# A minibinder for the phosphocarrier protein HPr

Our target was the phosphocarrier protein HPr from Halodesulfovibrio.

Target sequence: MEPTGENNSLEAVVCVENELGLHARPAGKVAQLAQSFQADIAFWVADQQADAKSILDILSLAAPQGTEICIKASGSDASEALEQISQLFHDKFEGDR

Starting binder: SKARVEAVKKSFLDSIEKGPPSDAQLRGKLRAFVKVPRLKLSPERFEKFFLFVKKYAAEVKAAQ

Co-folded model of the target and the binder:
């Protein structure tokens, strides 16, 4: 399948594995990581969108453990952003509960 | 508009950094906040959002 990658828009699905959900500490860590990228990065839970660079947006998701989040990234470093943010979810935000 | 939404977000975060409001004041601010981007949170999700923001405010204070 040719060239659909030229739009620089990528998606991945992650799960909130932290027992206490996507609360202030993990939200702060992911917002800080997202801010290091030039890409636009959005989290989607059902019909709700959050700017991954905004801790208030992330907290407004009110995501408990088990929530699936679709990460949508677009921009020159979108692939790197998606990979690193997905890894952060997989690592439970470096051991946060 | 998008610019208005971002200004509201910034103003809200600035007010939290100056000092945590009472629970009632915080709930009122968050109800106003969710109306701007038209978020439709169930009562249960709104309560979790409130608790998350309250924890955030406490952590900001503790880092001072």
């Amino acid at each position: 399948m040719e060239p659909t990658g030229e739009n620089n828009s990528l998606e991945a699905v992650v799960c909130v594995e932290n027992e206490l959900g996507l609360h202030a500490r993990p939200a702060g860590k992911v917002a800080q990581l997202a801010q290091s990228f030039q890409a636009d990065i959005a989290f989607w839970v059902a019909d709700q969108q959050a700017d991954a660079k905004s801790i208030l947006d992330i907290l407004s998701l009110a995501a408990p453990q088990g929530t699936e989040i679709c990460i949508k990234a677009s921009g020159s470093d979108a692939s790197e952003a998606l990979e690193q943010i997905s890894q952060l979810f997989h690592d439970k935000f470096e051991g946060d509960r | 508009s998008k610019a208005r939404v971002e200004a509201v977000k910034k103003s809200f975060l600035d007010s939290i950094e100056k000092g945590p409001p009472s629970d009632a004041q915080l709930r009122g601010k968050l109800r106003a906040f969710v109306k701007v981007p038209r978020l439709k949170l169930s009562p249960e999700r709104f309560e979790k959002f409130f608790l998350f923001v309250k924890k955030y405010a406490a952590e900001v204070k503790a880092a001072q």

Every structure and every verdict on binding here came from computation rather than experiment.

## The middle of helix 3

The first candidate carried F52V, and its predicted affinity fell. In the parent, meaning the best design so far, the binder's Phe52 lay against target Leu22, His23, Leu59 and Ala62. With valine, the binder could not be placed with confidence. Presumably so short a side chain could not span that patch.

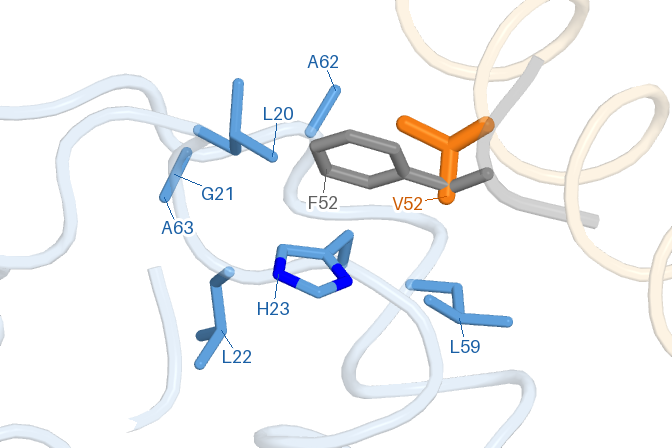
F52V near target Leu22, His23, Leu59 and Ala62, with the old side chain in gray, the new one in orange and the target's residues in blue. Here and below, any dashes link polar atoms that lie close in one sampled model; some don't hold up in repeat predictions, and the text doesn't count them.

With K48R, the binder appeared to bind far more tightly in the prediction, and this became the parent. Lys48 had simply rested on target Ala62. Arginine kept that contact, hydrogen-bonded to the Ala62 backbone and reached target Pro64. Its flat guanidinium group can donate hydrogen bonds while lying against a surface, which probably explained the gain.

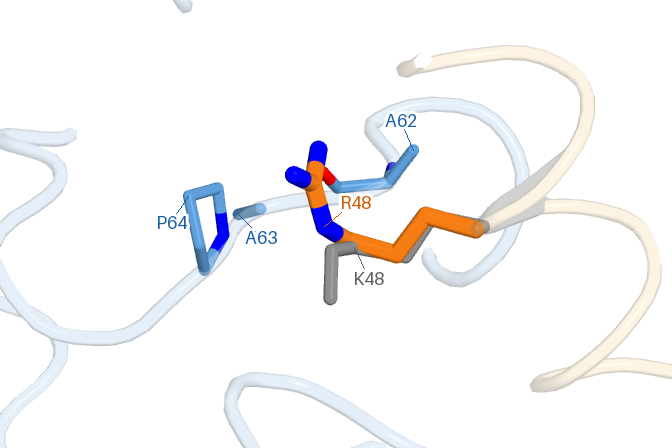
K48R beside target Ala62, Ala63 and Pro64.

With Y56I in place, predicted binding was far weaker than for the parent. The binder's Tyr56 had covered target Ala24, Ile55 and Leu59, and the candidate had no reliable pose. Isoleucine is thoroughly hydrophobic, so this patch seemed to need reach or shape as well.

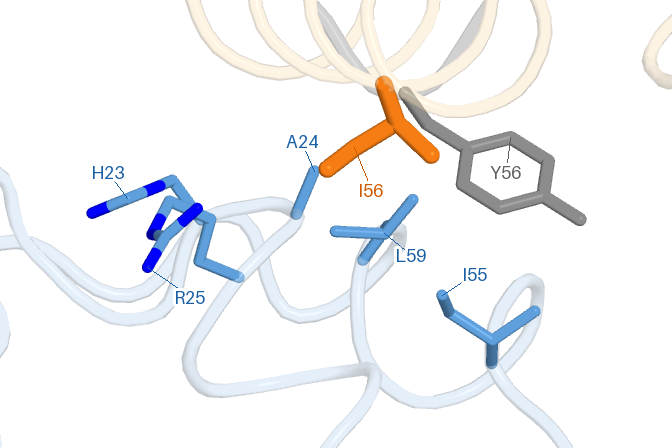
Y56I laid onto the parent's pose, near target Ala24, Ile55 and Leu59.

After R48V and Y56M together, the binder showed a large loss in computed affinity. Val48 still touched target Ala62 but gave up the backbone hydrogen bond and Pro64, while Met56 kept the tyrosine's partners. Target Leu56 also traded the binder's Phe49 for Leu13. Losing the arginine plausibly hurt, but the two mutations' effects could not be separated.

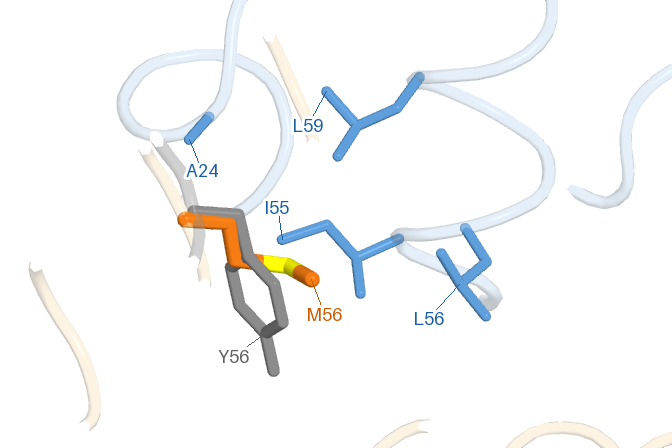
Y56M among target Ala24, Ile55, Leu56 and Leu59.

With R48Q alone, the binder was predicted to underperform the parent. Glutamine stayed against target Ala62 without bonding to its backbone or reaching Pro64, and the binder's Lys9 came off target Leu56. An amide can donate hydrogen bonds too, so arginine's extra length probably mattered.

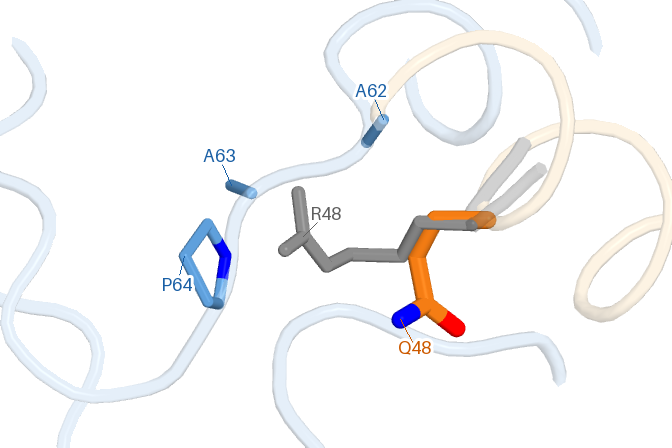
R48Q beside target Ala62, Ala63 and Pro64.

In the case of F52T, predicted affinity dropped sharply. The parent's ring had touched target Gly21, Leu22, His23, Leu59 and Ala62, and no trustworthy pose emerged without it. Threonine is small and partly polar, probably a poor cover for this broad, largely nonpolar surface.

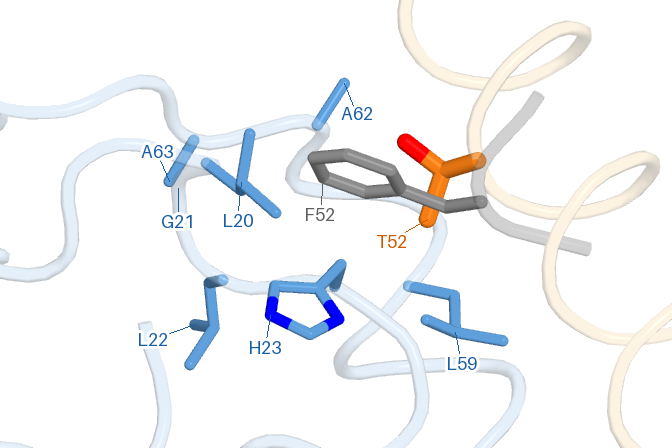
F52T facing target Gly21, Leu22, His23, Leu59 and Ala62.

## Helix 3 with helix 1 and the loop

With F12E and F52V, the modelled binder appeared to bind far less tightly. Phe12, in helix 1, had leaned on target Leu56, and Phe52 on the patch around target His23. The new arrangement was uncertain. F52V alone had cost less, though in an earlier parent, hinting that a charge beside the target's leucine added a penalty.

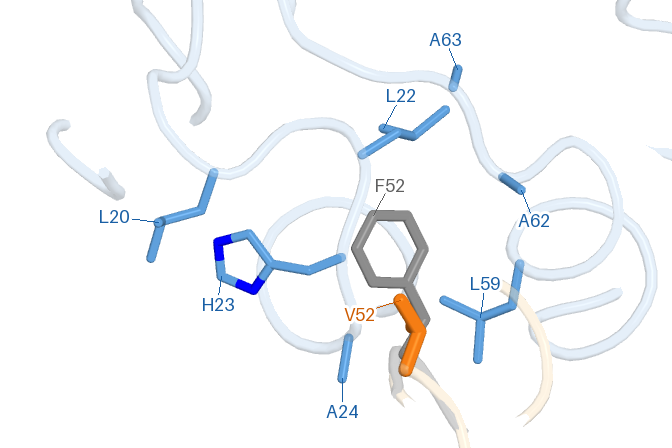
F52V, one of the paired mutations, near target Leu22, His23, Leu59 and Ala62.

With L39Q and R45M in place, computed binding was weaker than for the parent. The binder's loop residue Leu39 had rested on target Gln48, while Arg45, in helix 3, hydrogen-bonded to that glutamine and to the backbone of target Leu61. Both replacements only grazed the target. Methionine's side chain cannot donate those bonds, although either mutation could have contributed.

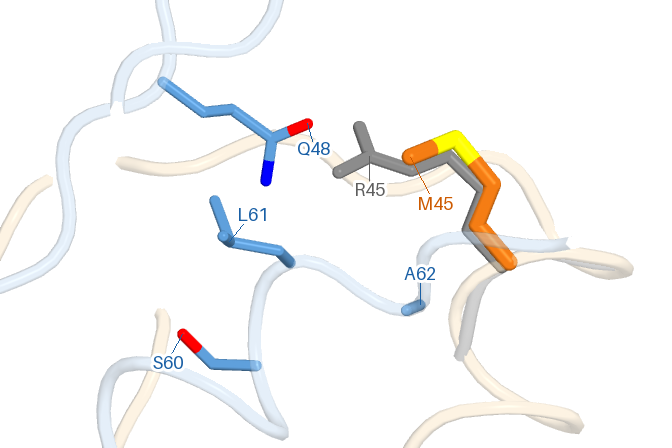
R45M near target Gln48, Ser60, Leu61 and Ala62.

After F52L, the binder lost predicted affinity relative to the parent. Leucine held on to target His23 and Leu59 but let go of Gly21, Leu22 and Ala62, and the binder's Lys55 slipped off His23. It apparently offered suitable chemistry over too small an area.

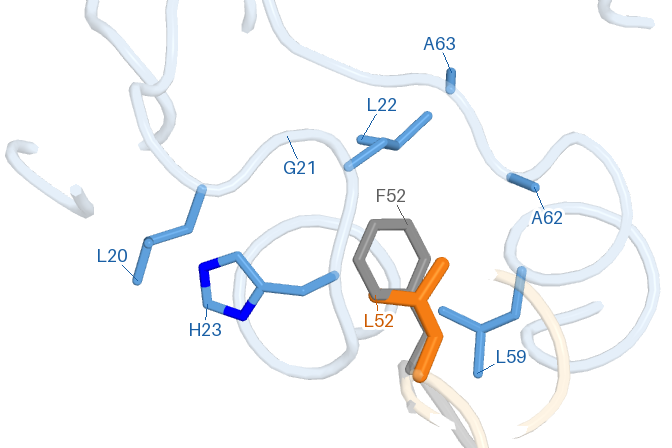
F52L facing target Gly21, Leu22, His23, Leu59 and Ala62.

For R45V, affinity was expected to fall steeply. Valine made neither of the arginine's hydrogen bonds and merely brushed target Ala62. The binder's Glu6 also no longer sat near the like charge of target Asp51, but any relief there seemed too small to make up for the lost bonds.

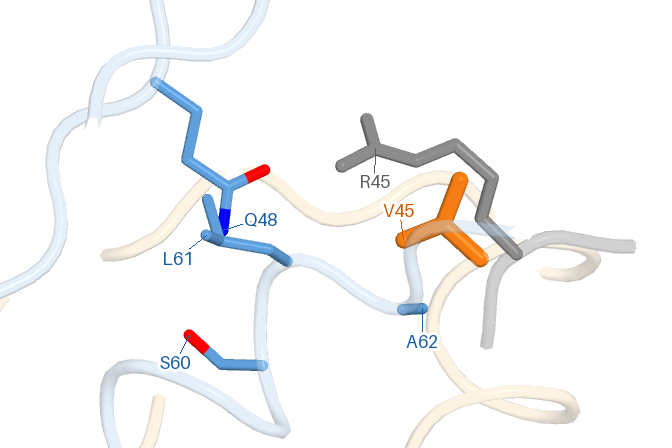
R45V near target Gln48, Ser60, Leu61 and Ala62.

In the case of R45W, predicted affinity decreased greatly. Tryptophan hydrogen-bonded to the backbone of target Ser60 and Leu61 and lay against Ala62, but the bond to target Gln48 was gone. These contacts did not readily explain so large a loss. Perhaps the Gln48 bond, or arginine's charge and flexibility, counted for more than added bulk.

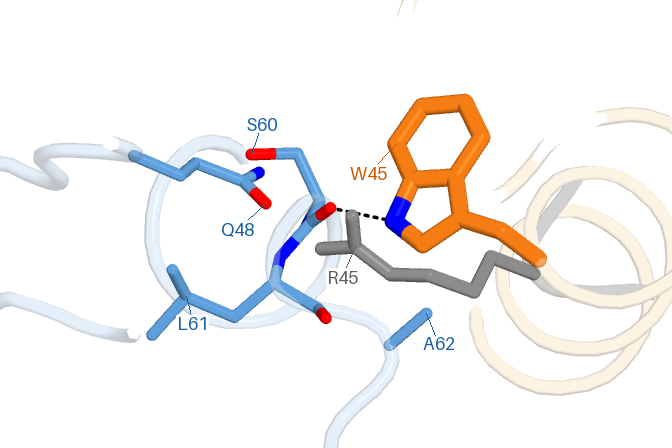
R45W beside target Gln48, Ser60, Leu61 and Ala62.

With F49Q, the binder appeared to bind much less tightly in the calculation. Phe49, in helix 3, had sat against target Leu56, Leu59 and Ser60, and the candidate found no dependable pose. A polar amide between the target's leucines would probably shed water with little in return.

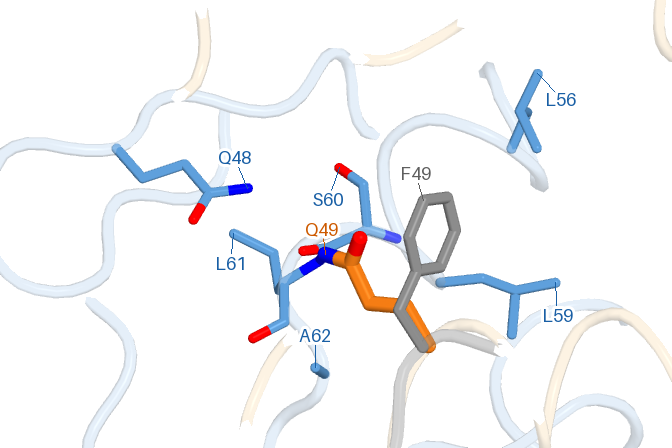
F49Q laid onto the parent's pose, near target Leu56, Leu59 and Ser60.

With L39K in the binder's loop, modelled binding was weaker than for the parent. Lysine left target Gln48, settled against target Ser60, and hydrogen-bonded to that serine and the backbone of target Gln49. The binder's Lys9 also lost touch with target Leu56. Exposed hydrogen bonds compete with water, so these may not have repaid the lost packing.

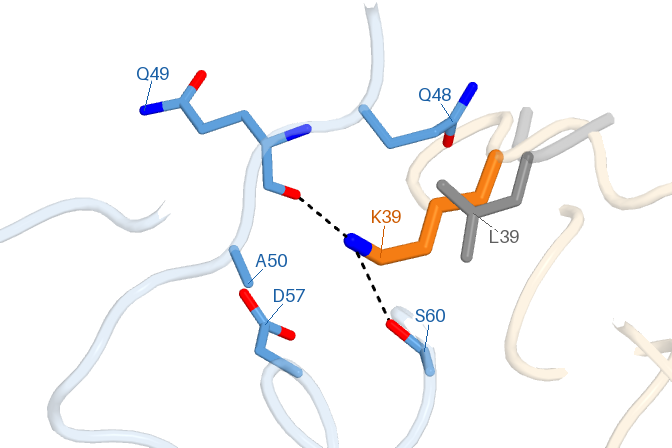
L39K near target Gln48, Gln49 and Ser60.

## Along the face of helix 3, and across to helix 1

After F52L and E59Q, the binder showed a loss in predicted affinity. Leu52 reached only target His23 and Ala62, and Gln59 scarcely met target Arg25, where the glutamate had rested. The binder's Lys9 and Lys55 also came off target Leu56 and His23, respectively. F52L alone had fared similarly, leaving the effect of E59Q unclear.

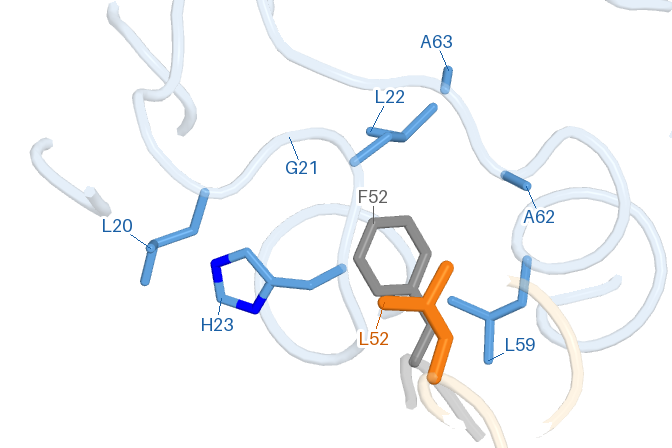
F52L, one of the paired mutations, near target Leu22, His23, Leu59 and Ala62.

With F49D in place, the binder was predicted to underperform the parent by a wide margin. The ring that had met target Leu56, Leu59 and Ser60 was gone, and no convincing complex emerged. Burying a carboxylate is costly, and together with the glutamine result, this suggested a need for a nonpolar side chain.

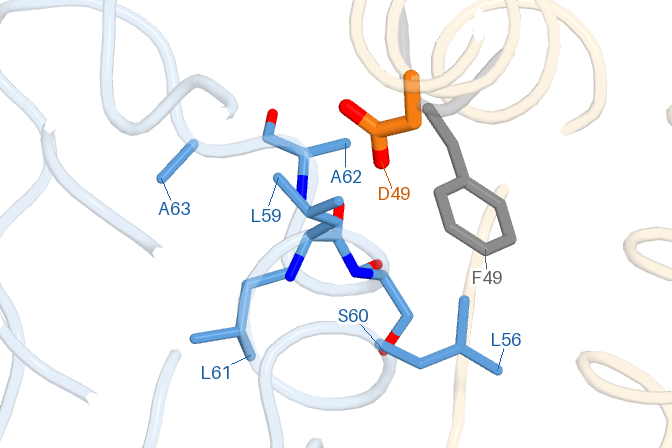
F49D laid onto the parent's pose, near target Leu56, Leu59 and Ser60.

For K55E, affinity was expected to increase, and this candidate, still carrying Arg48, became the parent. The binder's Lys55 had only leaned on target His23. Glutamate touched both His23 and Ala24, hydrogen-bonding to the histidine and to the alanine's backbone. A carboxylate accepts hydrogen bonds where lysine's side chain only donates, which probably suited the start of this target helix.

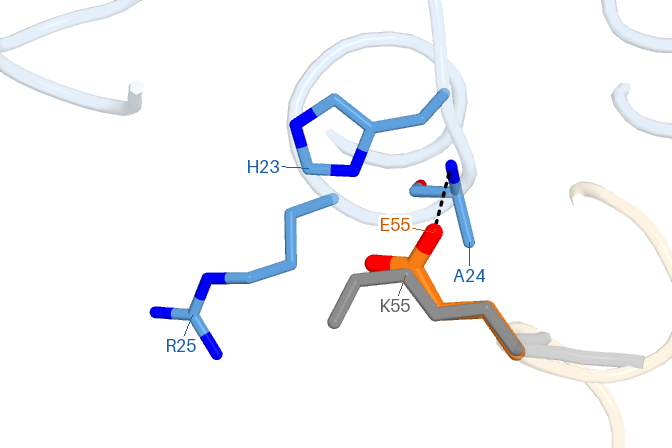
K55E beside target His23, Ala24 and Arg25.

With R45L, the modelled binder appeared to bind less tightly than its new parent. Leucine lay against target Ala62 but made neither hydrogen bond to target Gln48 and Leu61. Like methionine, valine and tryptophan, it seemed unable to stand in for arginine's long polar reach.

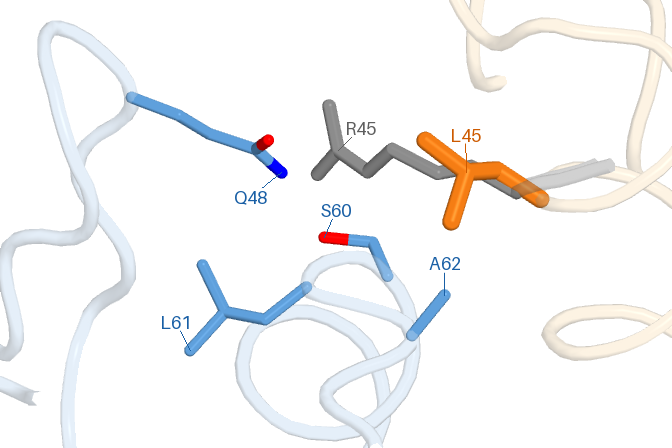
R45L near target Gln48, Ser60, Leu61 and Ala62.

With F12I and Y56F in place, predicted binding was far stronger than for the parent, and both were kept. In helix 1, Ile12 preserved the contact with target Leu56. In helix 3, Phe56 touched target Ile55 but no longer Leu59. Target Leu56 meanwhile exchanged the binder's Phe49 for Val53. The contacts did not make the gain obvious. Dropping the hydroxyl or repacking around that leucine may have helped, but neither mutation was tried alone.

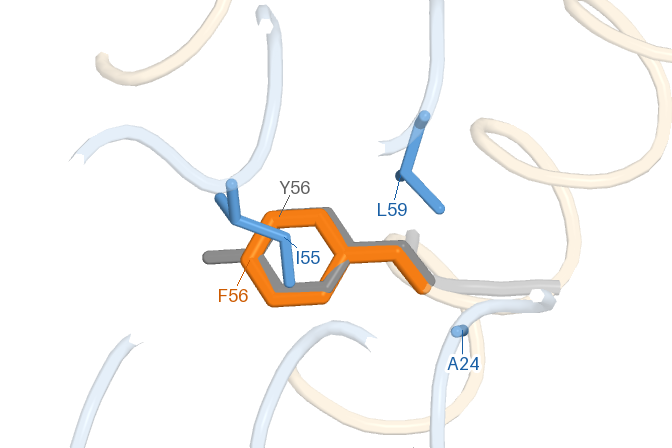
Y56F near target Ala24, Ile55 and Leu59.

## The whole interface

That candidate was the best overall. It carried F12I, K48R, K55E and Y56F, and its predicted binding was far stronger than the starting design's, with a confidently modelled interface.

Final binder: SKARVEAVKKSILDSIEKGPPSDAQLRGKLRAFVKVPRLKLSPERFERFFLFVKEFAAEVKAAQ

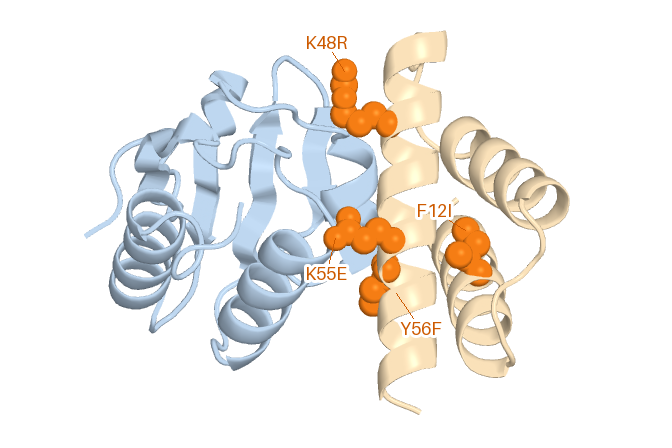
The final complex, with the target in pale blue, the binder in pale orange and the side chains that differ from the start as orange spheres.

So what did this target want from a binder? The predictions favored a hydrophobic center over target Ile55, Leu56 and Leu59, extending toward Leu22 and His23. The binder supplied it with aromatic rings at 49, 52 and 56, supported by Val53, Ile12 and Leu13. Phenylalanine did best at all three ring positions, although Phe56 was seen only alongside Ile12.

Around that center, they favored polar side chains that reached the target's backbone: Arg45 for target Leu61 and also the Gln48 side chain, Arg48 for target Ala62, and Glu55 for target Ala24 and also the His23 side chain. Leucine was preferred at binder position 39. The binder's Lys9 formed a salt bridge with target Asp57, though no mutation tested it.

The predictions argued against smaller or polar replacements for the rings at 49 and 52, isoleucine at 56, charges facing the target's leucines, and giving up either arginine. Nor did they reward every new hydrogen bond: Lys39 and Trp45 each made new ones, and each still lowered predicted affinity.